The starting design is a 63-residue minibinder that lays two helices against a helical face of its target, an RNA polymerase sigma factor of the sigma-70 family (possibly a single domain of it).

Target sequence: MEDELIRMVKEAKTGNKEVLIKLIMSQKQDYYRLAYTYMKNQEDALDAMEDMILKVYENLKKLKDHASFYSWSKTILVNCCRDNLRRKNKVLLFRNVPEGSHEDVFHRIEEQMDIEEHWEKLNQKYQEVLKLRYYLDMDYESIAKLLKIPLGTVKSRIHTGLFKLKQSMGVSKG

Starting design: DDDEEEGEKLFDEMMKIAKEKFPDSKNDYKTLKLFIAALRAYFYFIETGDKEAAKEYLSQFLS

Structure prediction before any mutation:
């Protein structure tokens, strides 16, 4: 399994575009779900995936640890998403628009509404690690590699994020 | 899921057509752009269930 990944990555590094395409295809759903978690709609998620695919192609020769191809490419995708959100936020400052994710939530709202309110108040650095850990089921080491932060920082952010969310919800019930 | 399997077949057809139309591997970015277009059509089909609209969506990138 890992030997096959390493072989394919080495072959893709030689310029074999079909092998690179196969590598990306095998996890297309994982890439899409990751991008959608950040972008909240299909068009923007696919734009981020396009940016990621082109950057992977341009930087693949620099990848030294071939076994890390998927974590490396997903890091590129997260950075693409973050860059696109920053551009989007600058435009939204001009428009004062409360939008997007509320529309998506309406179809799933009945048992999630209280959590959503407290979730929105949580600092983004906590939201990010909690989504990666519990929505995308990534382990702590993978999250640390993805976000380029120390493992201890991942652990402390998850702990603190859960504590803050639980405390906020308990005050709401109380 | 029938839509997912049908979407995979559609993607394969689109990639096959793209390879026939652009057999030259000299332009790596063109090959990747076609792959990305096929991915967009795939996810468009998964969301809408509309195979003909997905094919029309893709054709805009092949011309």
């Amino acid at each position: 399994m890992e030997d096959e990944l390493i072989r394919m990555v080495k072959e893709a590094k030689t310029g074999n575009k079909e092998v690179l395409i196969k590598l990306i295809m095998s996890q297309k759903q994982d890439y899409y779900r990751l991008a959608y978690t950040y972008m909240k709609n299909q068009e923007d998620a696919l734009d981020a995936m396009e940016d990621m695919i082109l950057k992977v192609y341009e930087n693949l020769k620099k990848l030294k640890d071939h076994a890390s191809f998927y974590s490396w490419s997903k890091t590129i995708l997260v950075n693409c998403c973050r860059d696109n959100l920053r551009r989007k936020n600058k435009v939204l400052l001009f428009r004062n628009v409360p939008e997007g994710s509320h529309e998506d939530v309406f179809h799933r709202i009945e048992e999630q509404m209280d959590i959503e309110e407290h979730w929105e108040k949580l600092n983004q650095k906590y939201q990010e690690v909690l989504k990666l850990r519990y929505y995308l089921d990534m382990d702590y080491e993978s999250i640390a590699k993805l976000l380029k932060i120390p493992l201890g920082t991942v652990k402390s952010r998850i702990h603190t994020g859960l504590f803050k969310l639980k405390q906020s919800m308990g005050v709401s019930k109380g | 899921d029938d839509d997912e399997e049908e979407g995979e077949k559609l993607f394969d057809e689109m990639m096959k057509i793209a390879k026939e139309k652009f057999p030259d591997s000299k332009n790596d970015y063109k090959t990747l752009k076609l792959f990305i277009a096929a991915l967009r059509a795939y996810f468009y089909f998964i969301e809408t269930g509309d195979k003909e609209a997905a094919k029309e969506y893709l054709s805009q990138f092949l011309s």

The binder's second helix makes most of the contacts. Its Leu32, Phe35 and Ile36 cover a hydrophobic patch including target Ile21, Ile24, Met25, Ile53 and Leu54, while its Arg40 pairs with target Asp47 and Glu50. The first helix contributes Phe11 and salt bridges to target Glu18 and Lys28. All structures and effects on binding here are computed, reflecting how a structure prediction model judges the interface, and none is measured. Edits always refer to the binder, and each round is compared with the working design, the best so far.

Round 1 combines p.Lys19Arg, p.Tyr29His and p.Tyr42Ile. Lys19 pairs with target Glu18, Tyr29 touches target Tyr57 and hydrogen-bonds to Glu58, and Tyr42 touches target Lys28 and hydrogen-bonds to Gln29. The variant comes out far behind in the prediction, with no reliable placement. Arginine preserves the charge, so the lost tyrosines are likelier causes.

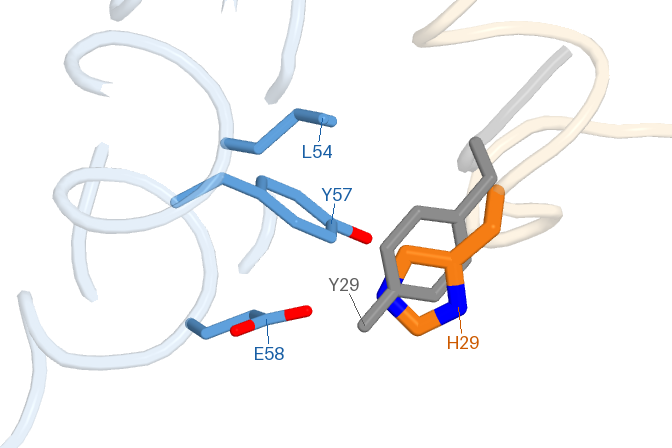
Close-up of p.Tyr29His with target Leu54, Tyr57 and Glu58, showing the old side chain in gray, the new in orange and target residues in blue. These views use one predicted model apiece and draw its polar contacts as dashes; a bond that most other predictions lack is treated as absent in the text.

Round 2 makes p.Glu4Asp, p.Lys19Arg, p.Phe35Tyr and p.Leu39Phe. Glu4 grazes target Gln29, Lys19 pairs with target Glu18, Phe35 covers target Ile21, Ile24, Met25 and Ile53, and Leu39 meets target Lys28. This set comes out far ahead in the prediction and becomes the working design. Phe39 takes over the hydrophobic patch, reaching target Ile24, Met25, Met49 and Ile53, while Tyr35 lies against target Lys17, Glu18 and Ile21. Asp4 gains a salt bridge to target Lys28, and Arg19 keeps the one to Glu18. A plain ring on the patch and a hydroxyl-bearing ring at its polar edge plausibly fit better, although no edit is isolated.

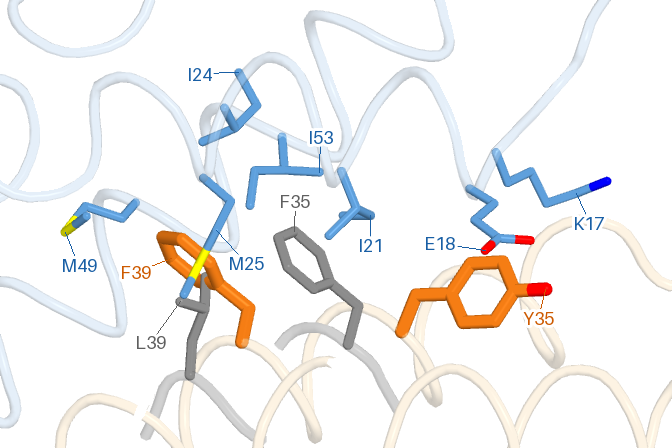
Close-up of p.Phe35Tyr and p.Leu39Phe with target Lys17, Glu18, Ile21, Ile24, Met25, Met49 and Ile53.

Round 3 introduces p.Leu32Pro, p.Tyr35Gln, p.Tyr42Phe and p.Glu47Asp. Leu32 and Tyr35 share target Lys17 and Ile21, Tyr42 hydrogen-bonds to target Gln29, and Glu47 touches target Gln42. The prediction puts the variant far behind and leaves its position uncertain. Proline, lacking a backbone amide hydrogen, may disrupt the main binding helix.

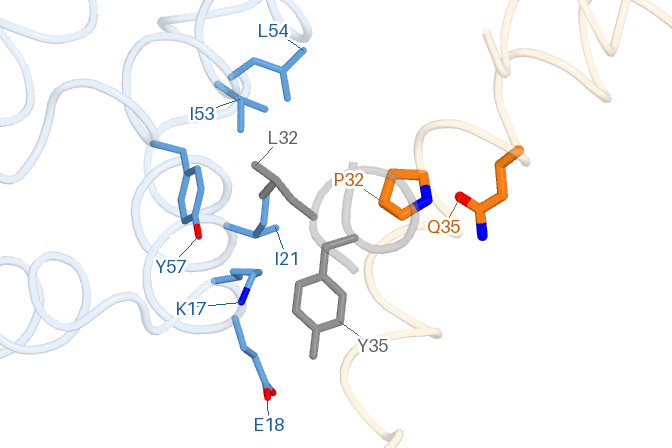
Close-up of p.Leu32Pro and p.Tyr35Gln, overlaid on the earlier pose, with target Lys17, Ile21, Leu54 and Tyr57.

In round 4, the edits are p.Met15Val, p.Thr31Val and p.Phe43Trp. Met15 touches target Glu18, Thr31 touches target Lys17, and Phe43 sits among target Lys28, Tyr32, Leu46 and Met49. Coming out ahead in the prediction, this becomes the working design. Both valines keep their predecessors' partners, Trp43 trades target Met49 for Gln29, and Phe39 adds target Ile21, though Tyr42 loses its hydrogen bond. The broader indole and a more hydrophobic neighbor for the lysine's carbon chain may both help.

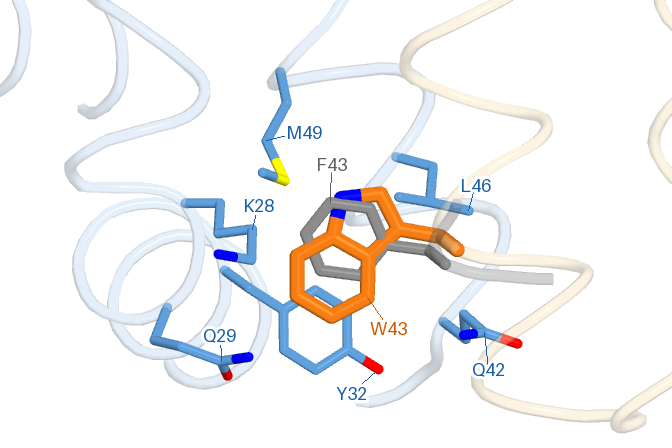
Close-up of p.Phe43Trp with target Lys28, Gln29, Tyr32, Leu46 and Met49.

Round 5 brings p.Phe11Tyr, p.Lys26Arg and p.Ile36Thr. Phe11 rests against target Ile21 and Met25, Ile36 against target Glu50, Ile53 and Leu54, and loop residue Lys26 has no lasting partner. The result falls far behind in the prediction, without a dependable pose. Two hydroxyls enter largely hydrophobic surroundings, where shedding water is probably costly.

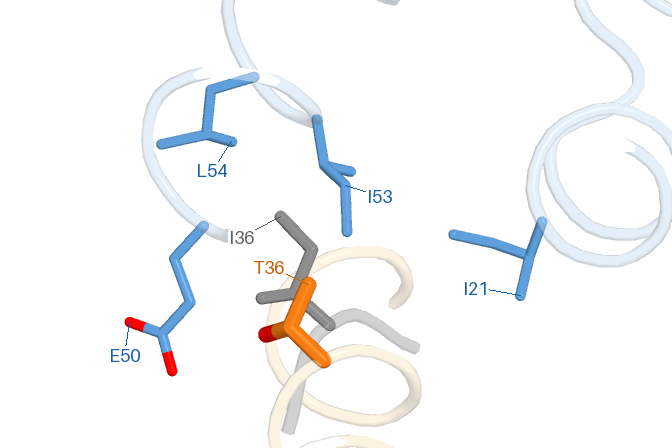
Close-up of p.Ile36Thr with target Ile21, Glu50, Ile53 and Leu54.

Round 6 tries p.Asp4Asn, p.Phe11Trp, p.Phe39Leu and p.Tyr42Phe. Asp4 pairs with target Lys28, while all three rings touch target Met25. In the prediction this comes out far behind, and no clear arrangement emerges. Leucine may underfill the central patch now that Tyr35 sits at its edge, and neutral asparagine cannot form a salt bridge.

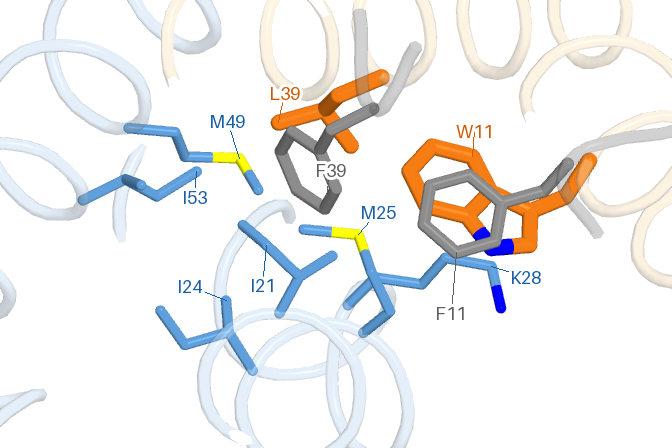
Close-up of p.Phe39Leu and p.Phe11Trp with target Ile21, Ile24, Met25, Met49 and Ile53.

Round 7 applies p.Asp28Tyr, p.Ile36Leu and p.Phe39Ile. Asp28 only brushes target Lys17, whereas Ile36 and Phe39 meet at target Ile53. The variant lands far behind in the prediction and cannot be placed reliably. Both central replacements remain hydrophobic, suggesting that shape matters too.

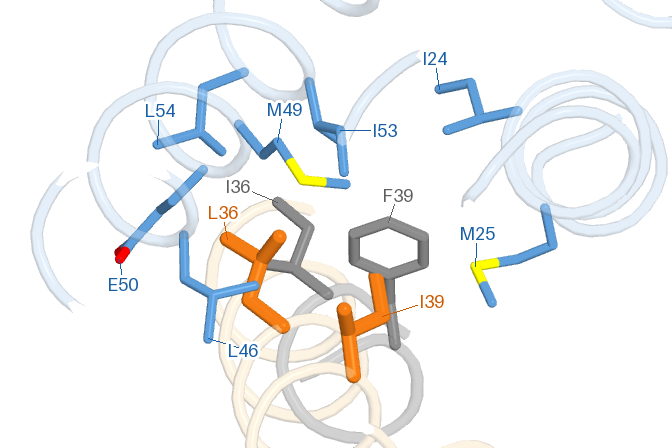
Close-up of p.Phe39Ile and p.Ile36Leu with target Ile24, Met25, Met49, Ile53 and Leu54.

Round 8 consists of p.Tyr29Arg, p.Ile36Glu and p.Arg40Ala. Tyr29 touches target Tyr57, Ile36 lies beside target Glu50, and Arg40 forms salt bridges with target Glu43, Asp47 and Glu50. It comes out far behind in the prediction. Arg29 reaches target Leu54, Ala40 scarcely meets Glu50, and Glu36 brings its negative charge close to that same glutamate. Attraction to the acidic patch apparently gives way to repulsion.

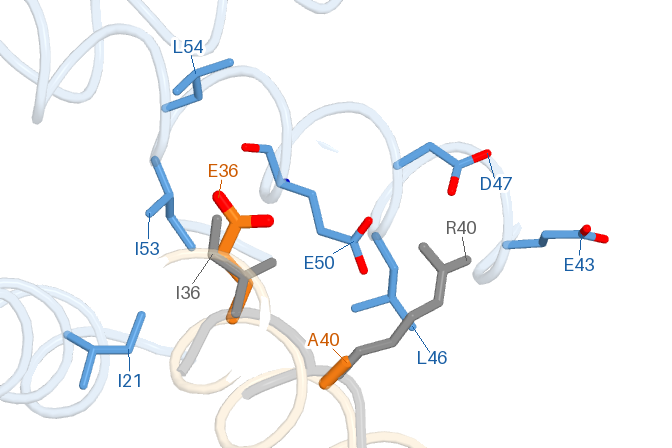
Close-up of p.Ile36Glu and p.Arg40Ala with target Glu43, Asp47, Glu50, Ile53 and Leu54.

For round 9, the edits are p.Asp4Ser, p.Lys26Leu and p.Leu32Val. Asp4 pairs with target Lys28, Lys26 has no regular partner, and Leu32 spans target Lys17, Leu54 and Tyr57. The prediction leaves this variant far behind. Neither Ser4 nor Leu26 holds a contact, Val32 touches target Ile53 and Leu54, and the binder shifts, pulling Phe11, Val15 and Tyr35 from some partners. Leucine's longer reach may help fix the helix in position.

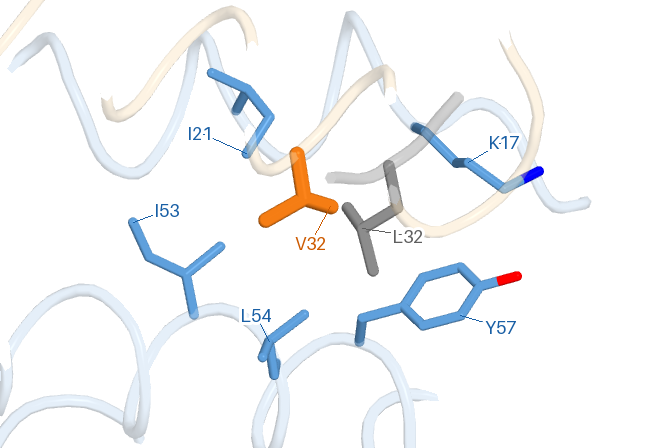
Close-up of p.Leu32Val with target Lys17, Ile53, Leu54 and Tyr57.

Round 10 joins p.Glu8Asp, p.Asp24Asn, p.Phe39Tyr and p.Glu47Ala. Glu8 pairs with target Lys28, Phe39 fills the hydrophobic patch, Glu47 skims target Gln42, and Asp24 has no persistent contact. Together they come out far behind in the prediction. Asp8 keeps its salt bridge, but Asp4's disappears. Tyr39 loses target Ile21, Ile24 and Ile53 and picks up Lys28, perhaps because its hydroxyl is poorly accommodated among the isoleucines.

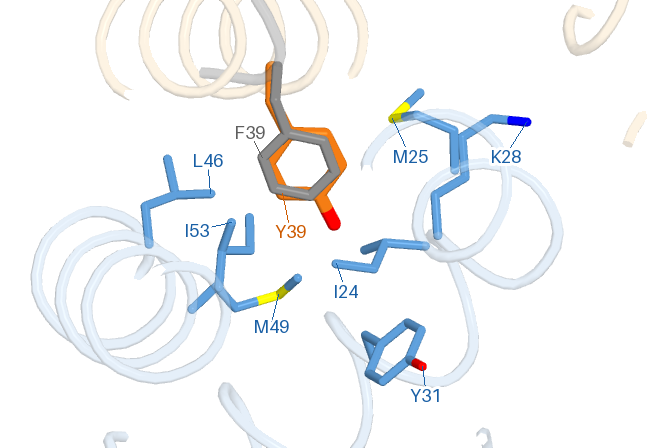
Close-up of p.Phe39Tyr with target Ile24, Met25, Lys28, Met49 and Ile53.

Round 11 makes p.Tyr29Ser, p.Tyr35Lys and p.Trp43Pro. The old rings touch target Tyr57, Ile21 and Tyr32, respectively. Far behind in the prediction, the variant has no trustworthy pose. Aromatic surface is lost along the helix, proline may distort it, and Lys35 could repel target Lys17.

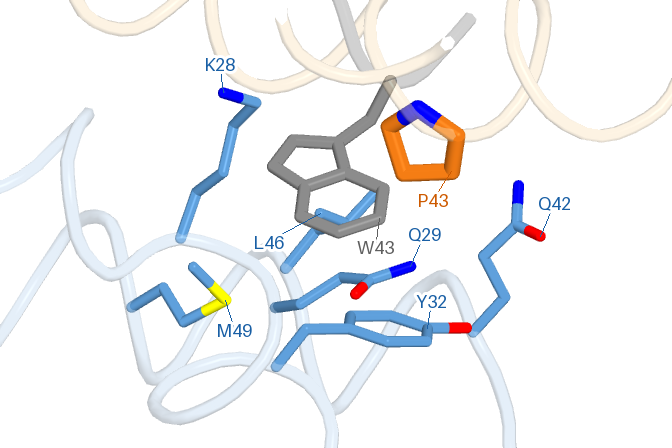
Close-up of p.Trp43Pro with target Lys28, Gln29, Tyr32 and Leu46.

Round 12 tests p.Glu8Gln, p.Tyr35Leu and p.Phe39Trp. Glu8 pairs with target Lys28, and Tyr35 and Phe39 share target Ile21. This combination comes out far behind in the prediction. Gln8 loses the salt bridge, Leu35 retains tyrosine's partners, and Trp39 exchanges target Ile21 for Lys28. With so much contact preserved, the size of the drop is not fully explained, though the lost charge and bulkier ring may contribute.

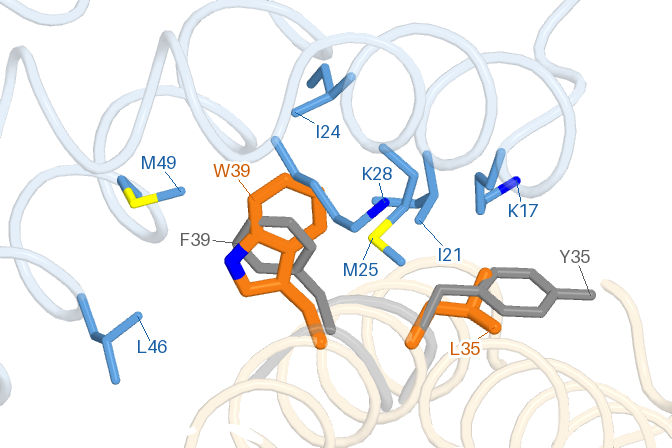
Close-up of p.Phe39Trp and p.Tyr35Leu with target Lys17, Ile21, Ile24, Met25, Lys28 and Met49.

Round 13 groups p.Asp4Asn, p.Phe11Tyr, p.Ile36Val and p.Phe39Glu. Asp4 pairs with target Lys28, and the other residues cover the patch around target Met25 and Ile53. The prediction places the variant far behind, with its docking unresolved. Burying a carboxylate at position 39 is probably the most severe of these changes.

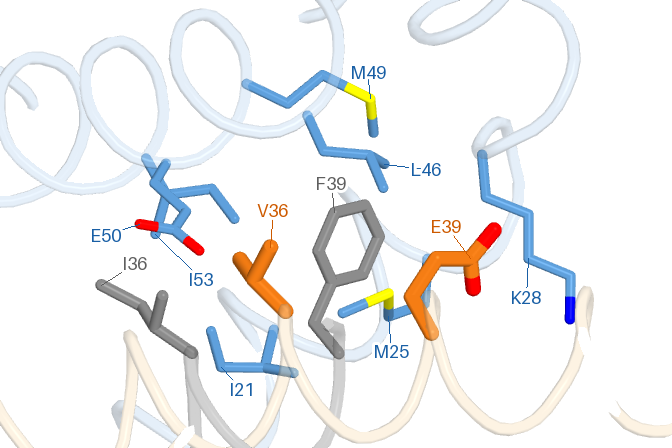
Close-up of p.Phe39Glu and p.Ile36Val with target Ile21, Met25, Met49, Glu50 and Ile53.

In round 14 come p.Phe11Met, p.Tyr42Phe and p.Glu47Lys. Phe11 and Tyr42 both touch target Met25, and Glu47 lightly meets target Gln42. The variant comes out far behind in the prediction, lacking a credible pose. The earlier contacts offer no clear cause, although flexible methionine may cover the patch less well than a ring.

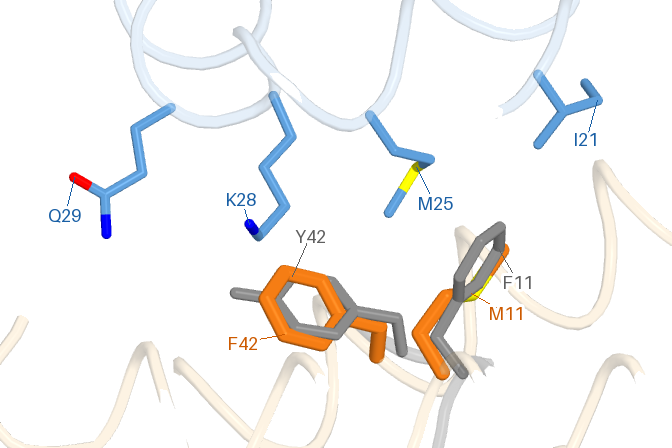
Close-up of p.Tyr42Phe and p.Phe11Met with target Ile21, Met25, Lys28 and Gln29.

Round 15 carries p.Asp4Glu, p.Ile36Asp and p.Arg40Lys. Asp4 pairs with target Lys28, Ile36 touches target Glu50, Ile53 and Leu54, and Arg40 engages the acidic patch. It ends far behind in the prediction, with no settled placement. Aspartate may be repelled by target Glu50, and lysine is less able than arginine to bridge several carboxylates.

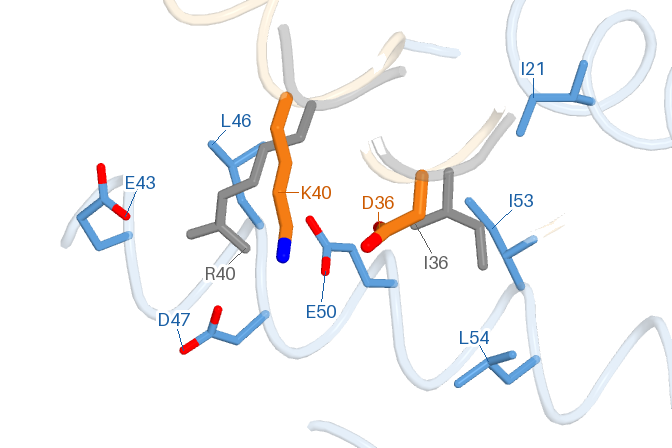
Close-up of p.Arg40Lys and p.Ile36Asp, overlaid on the earlier pose, with target Glu43, Asp47, Glu50, Ile53 and Leu54.

Round 16 pairs p.Asp4Glu with the reversions p.Val31Thr and p.Trp43Phe. Asp4 bridges to target Lys28, Val31 touches target Lys17, and Trp43 meets target Lys28, Gln29, Tyr32 and Leu46. These edits come out far behind in the prediction. Glu4 and Thr31 keep the same partners, while Phe43 loses target Gln29, and Arg40 loses a hydrogen bond to the target backbone. Such modest changes hardly explain the gap, but it suggests that Val31, Trp43 or both are useful.

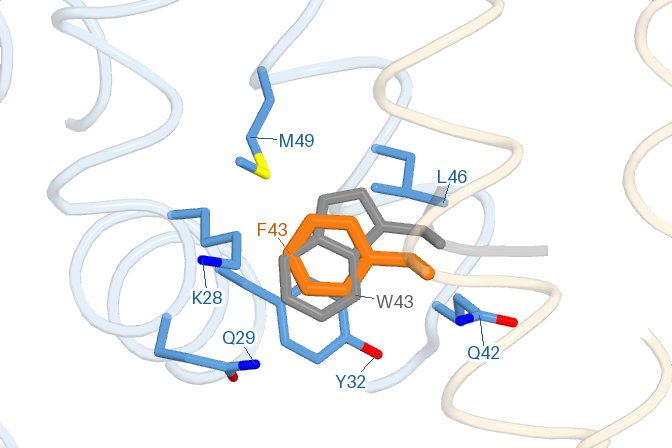
Close-up of p.Trp43Phe with target Lys28, Gln29, Tyr32 and Leu46.

Round 17 combines p.Asp4Glu with p.Phe22Met and p.Tyr44Ile. Asp4 bridges to target Lys28, Tyr44 hydrogen-bonds to target Glu43, and loop residue Phe22 has no consistent target partner. The variant comes out ahead in the prediction and is carried forward as the working design. Glu4 keeps the salt bridge, while neither Met22 nor Ile44 holds onto the target. Glu47 gains a hydrogen bond to target Gln42, but Arg40 loses its backbone bond and Arg19 nears the like-charged target Lys22. These contacts do not explain the gain. Because this design tolerates Glu4, that edit is an unlikely cause of the losses in rounds 15 and 16.

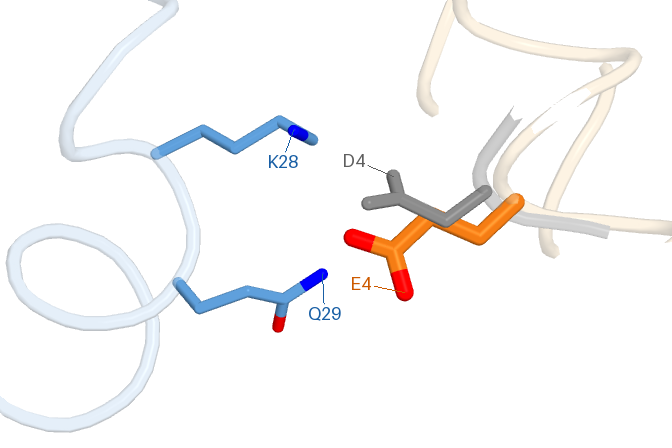
Close-up of p.Asp4Glu with target Lys28 and Gln29.

Round 18 introduces p.Glu8Ala, p.Tyr29Asp, p.Ile36Met and p.Tyr42Phe. Glu8 and Tyr42 contact target Lys28, Tyr29 hydrogen-bonds to target Glu58, and Ile36 touches target Glu50, Ile53 and Leu54. The prediction has this variant far behind and cannot position it with confidence. Alanine gives up a salt bridge, Asp29 may repel target Glu58, and methionine lacks isoleucine's compact branching.

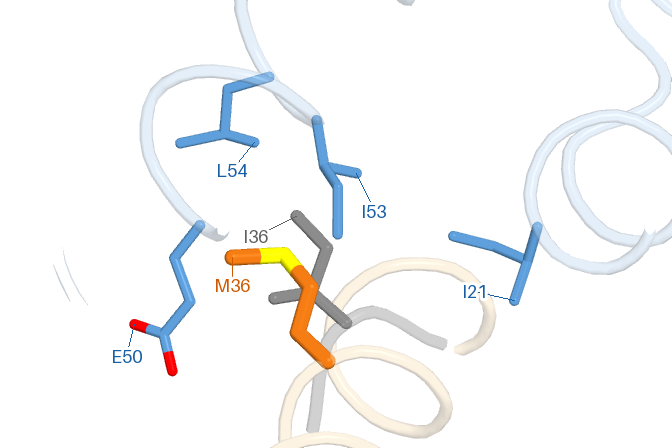
Close-up of p.Ile36Met with target Ile21, Glu50, Ile53 and Leu54.

Round 19 applies p.Ser25Asp, p.Tyr35Asn, p.Tyr42Trp and p.Trp43Val. Ser25 grazes target Lys17, Tyr35 covers target Lys17, Glu18 and Ile21, and Tyr42 and Trp43 share target Lys28. The variant comes out far behind in the prediction, its pose undetermined. Asparagine and valine probably leave gaps that a larger ring at position 42 cannot fill.

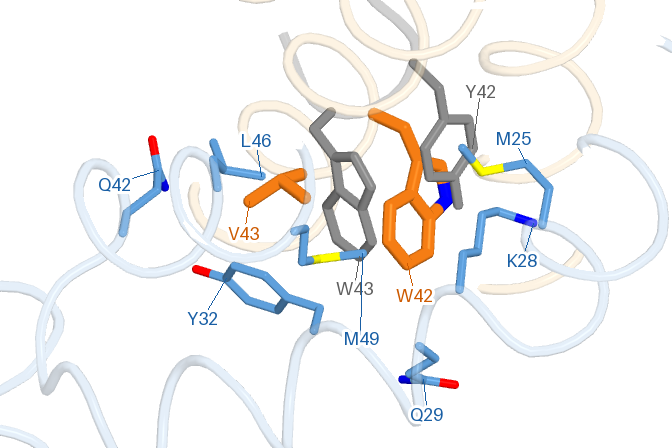
Close-up of p.Trp43Val and p.Tyr42Trp with target Met25, Lys28, Tyr32 and Leu46.

The best design overall is that of round 17, which builds on rounds 2 and 4. It comes out far ahead of the start in the prediction, with a confidently modelled interface. It carries p.Met15Val, p.Lys19Arg, p.Phe22Met, p.Thr31Val, p.Phe35Tyr, p.Leu39Phe, p.Phe43Trp and p.Tyr44Ile, with position 4 back at glutamate.

Final design: DDDEEEGEKLFDEMVKIAREKMPDSKNDYKVLKLYIAAFRAYWIFIETGDKEAAKEYLSQFLS

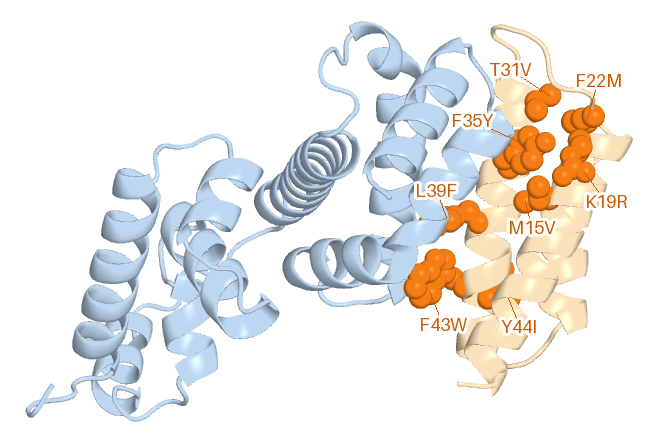
The final complex, with the target in pale blue, the binder in pale orange and side chains that differ from the start as orange spheres.

Since every round changes several residues, the preferences at individual positions remain inferences. The predictions favor a closely fitted hydrophobic center: binder Phe39 on target Ile21, Ile24, Met25, Met49 and Ile53, supported by Phe11, Leu32 and Ile36. Around it they favor aromatic residues that tolerate polar neighbors, namely Tyr29 near target Glu58, Tyr35 near target Lys17 and Glu18, and Tyr42 and Trp43 near target Lys28, along with a small hydrophobic residue at 31. At the rim they favor complementary charge, with acids at binder positions 4 and 8 for target Lys28, Arg19 for target Glu18, and Arg40 for target Glu43, Asp47 and Glu50. They disfavor variants with polar or charged groups in the center, acids beside target Glu50, proline in the second helix or smaller replacements for the interface rings, and even conservative swaps at binder positions 11, 32, 36, 39 and 42 appear only in variants that fall far behind.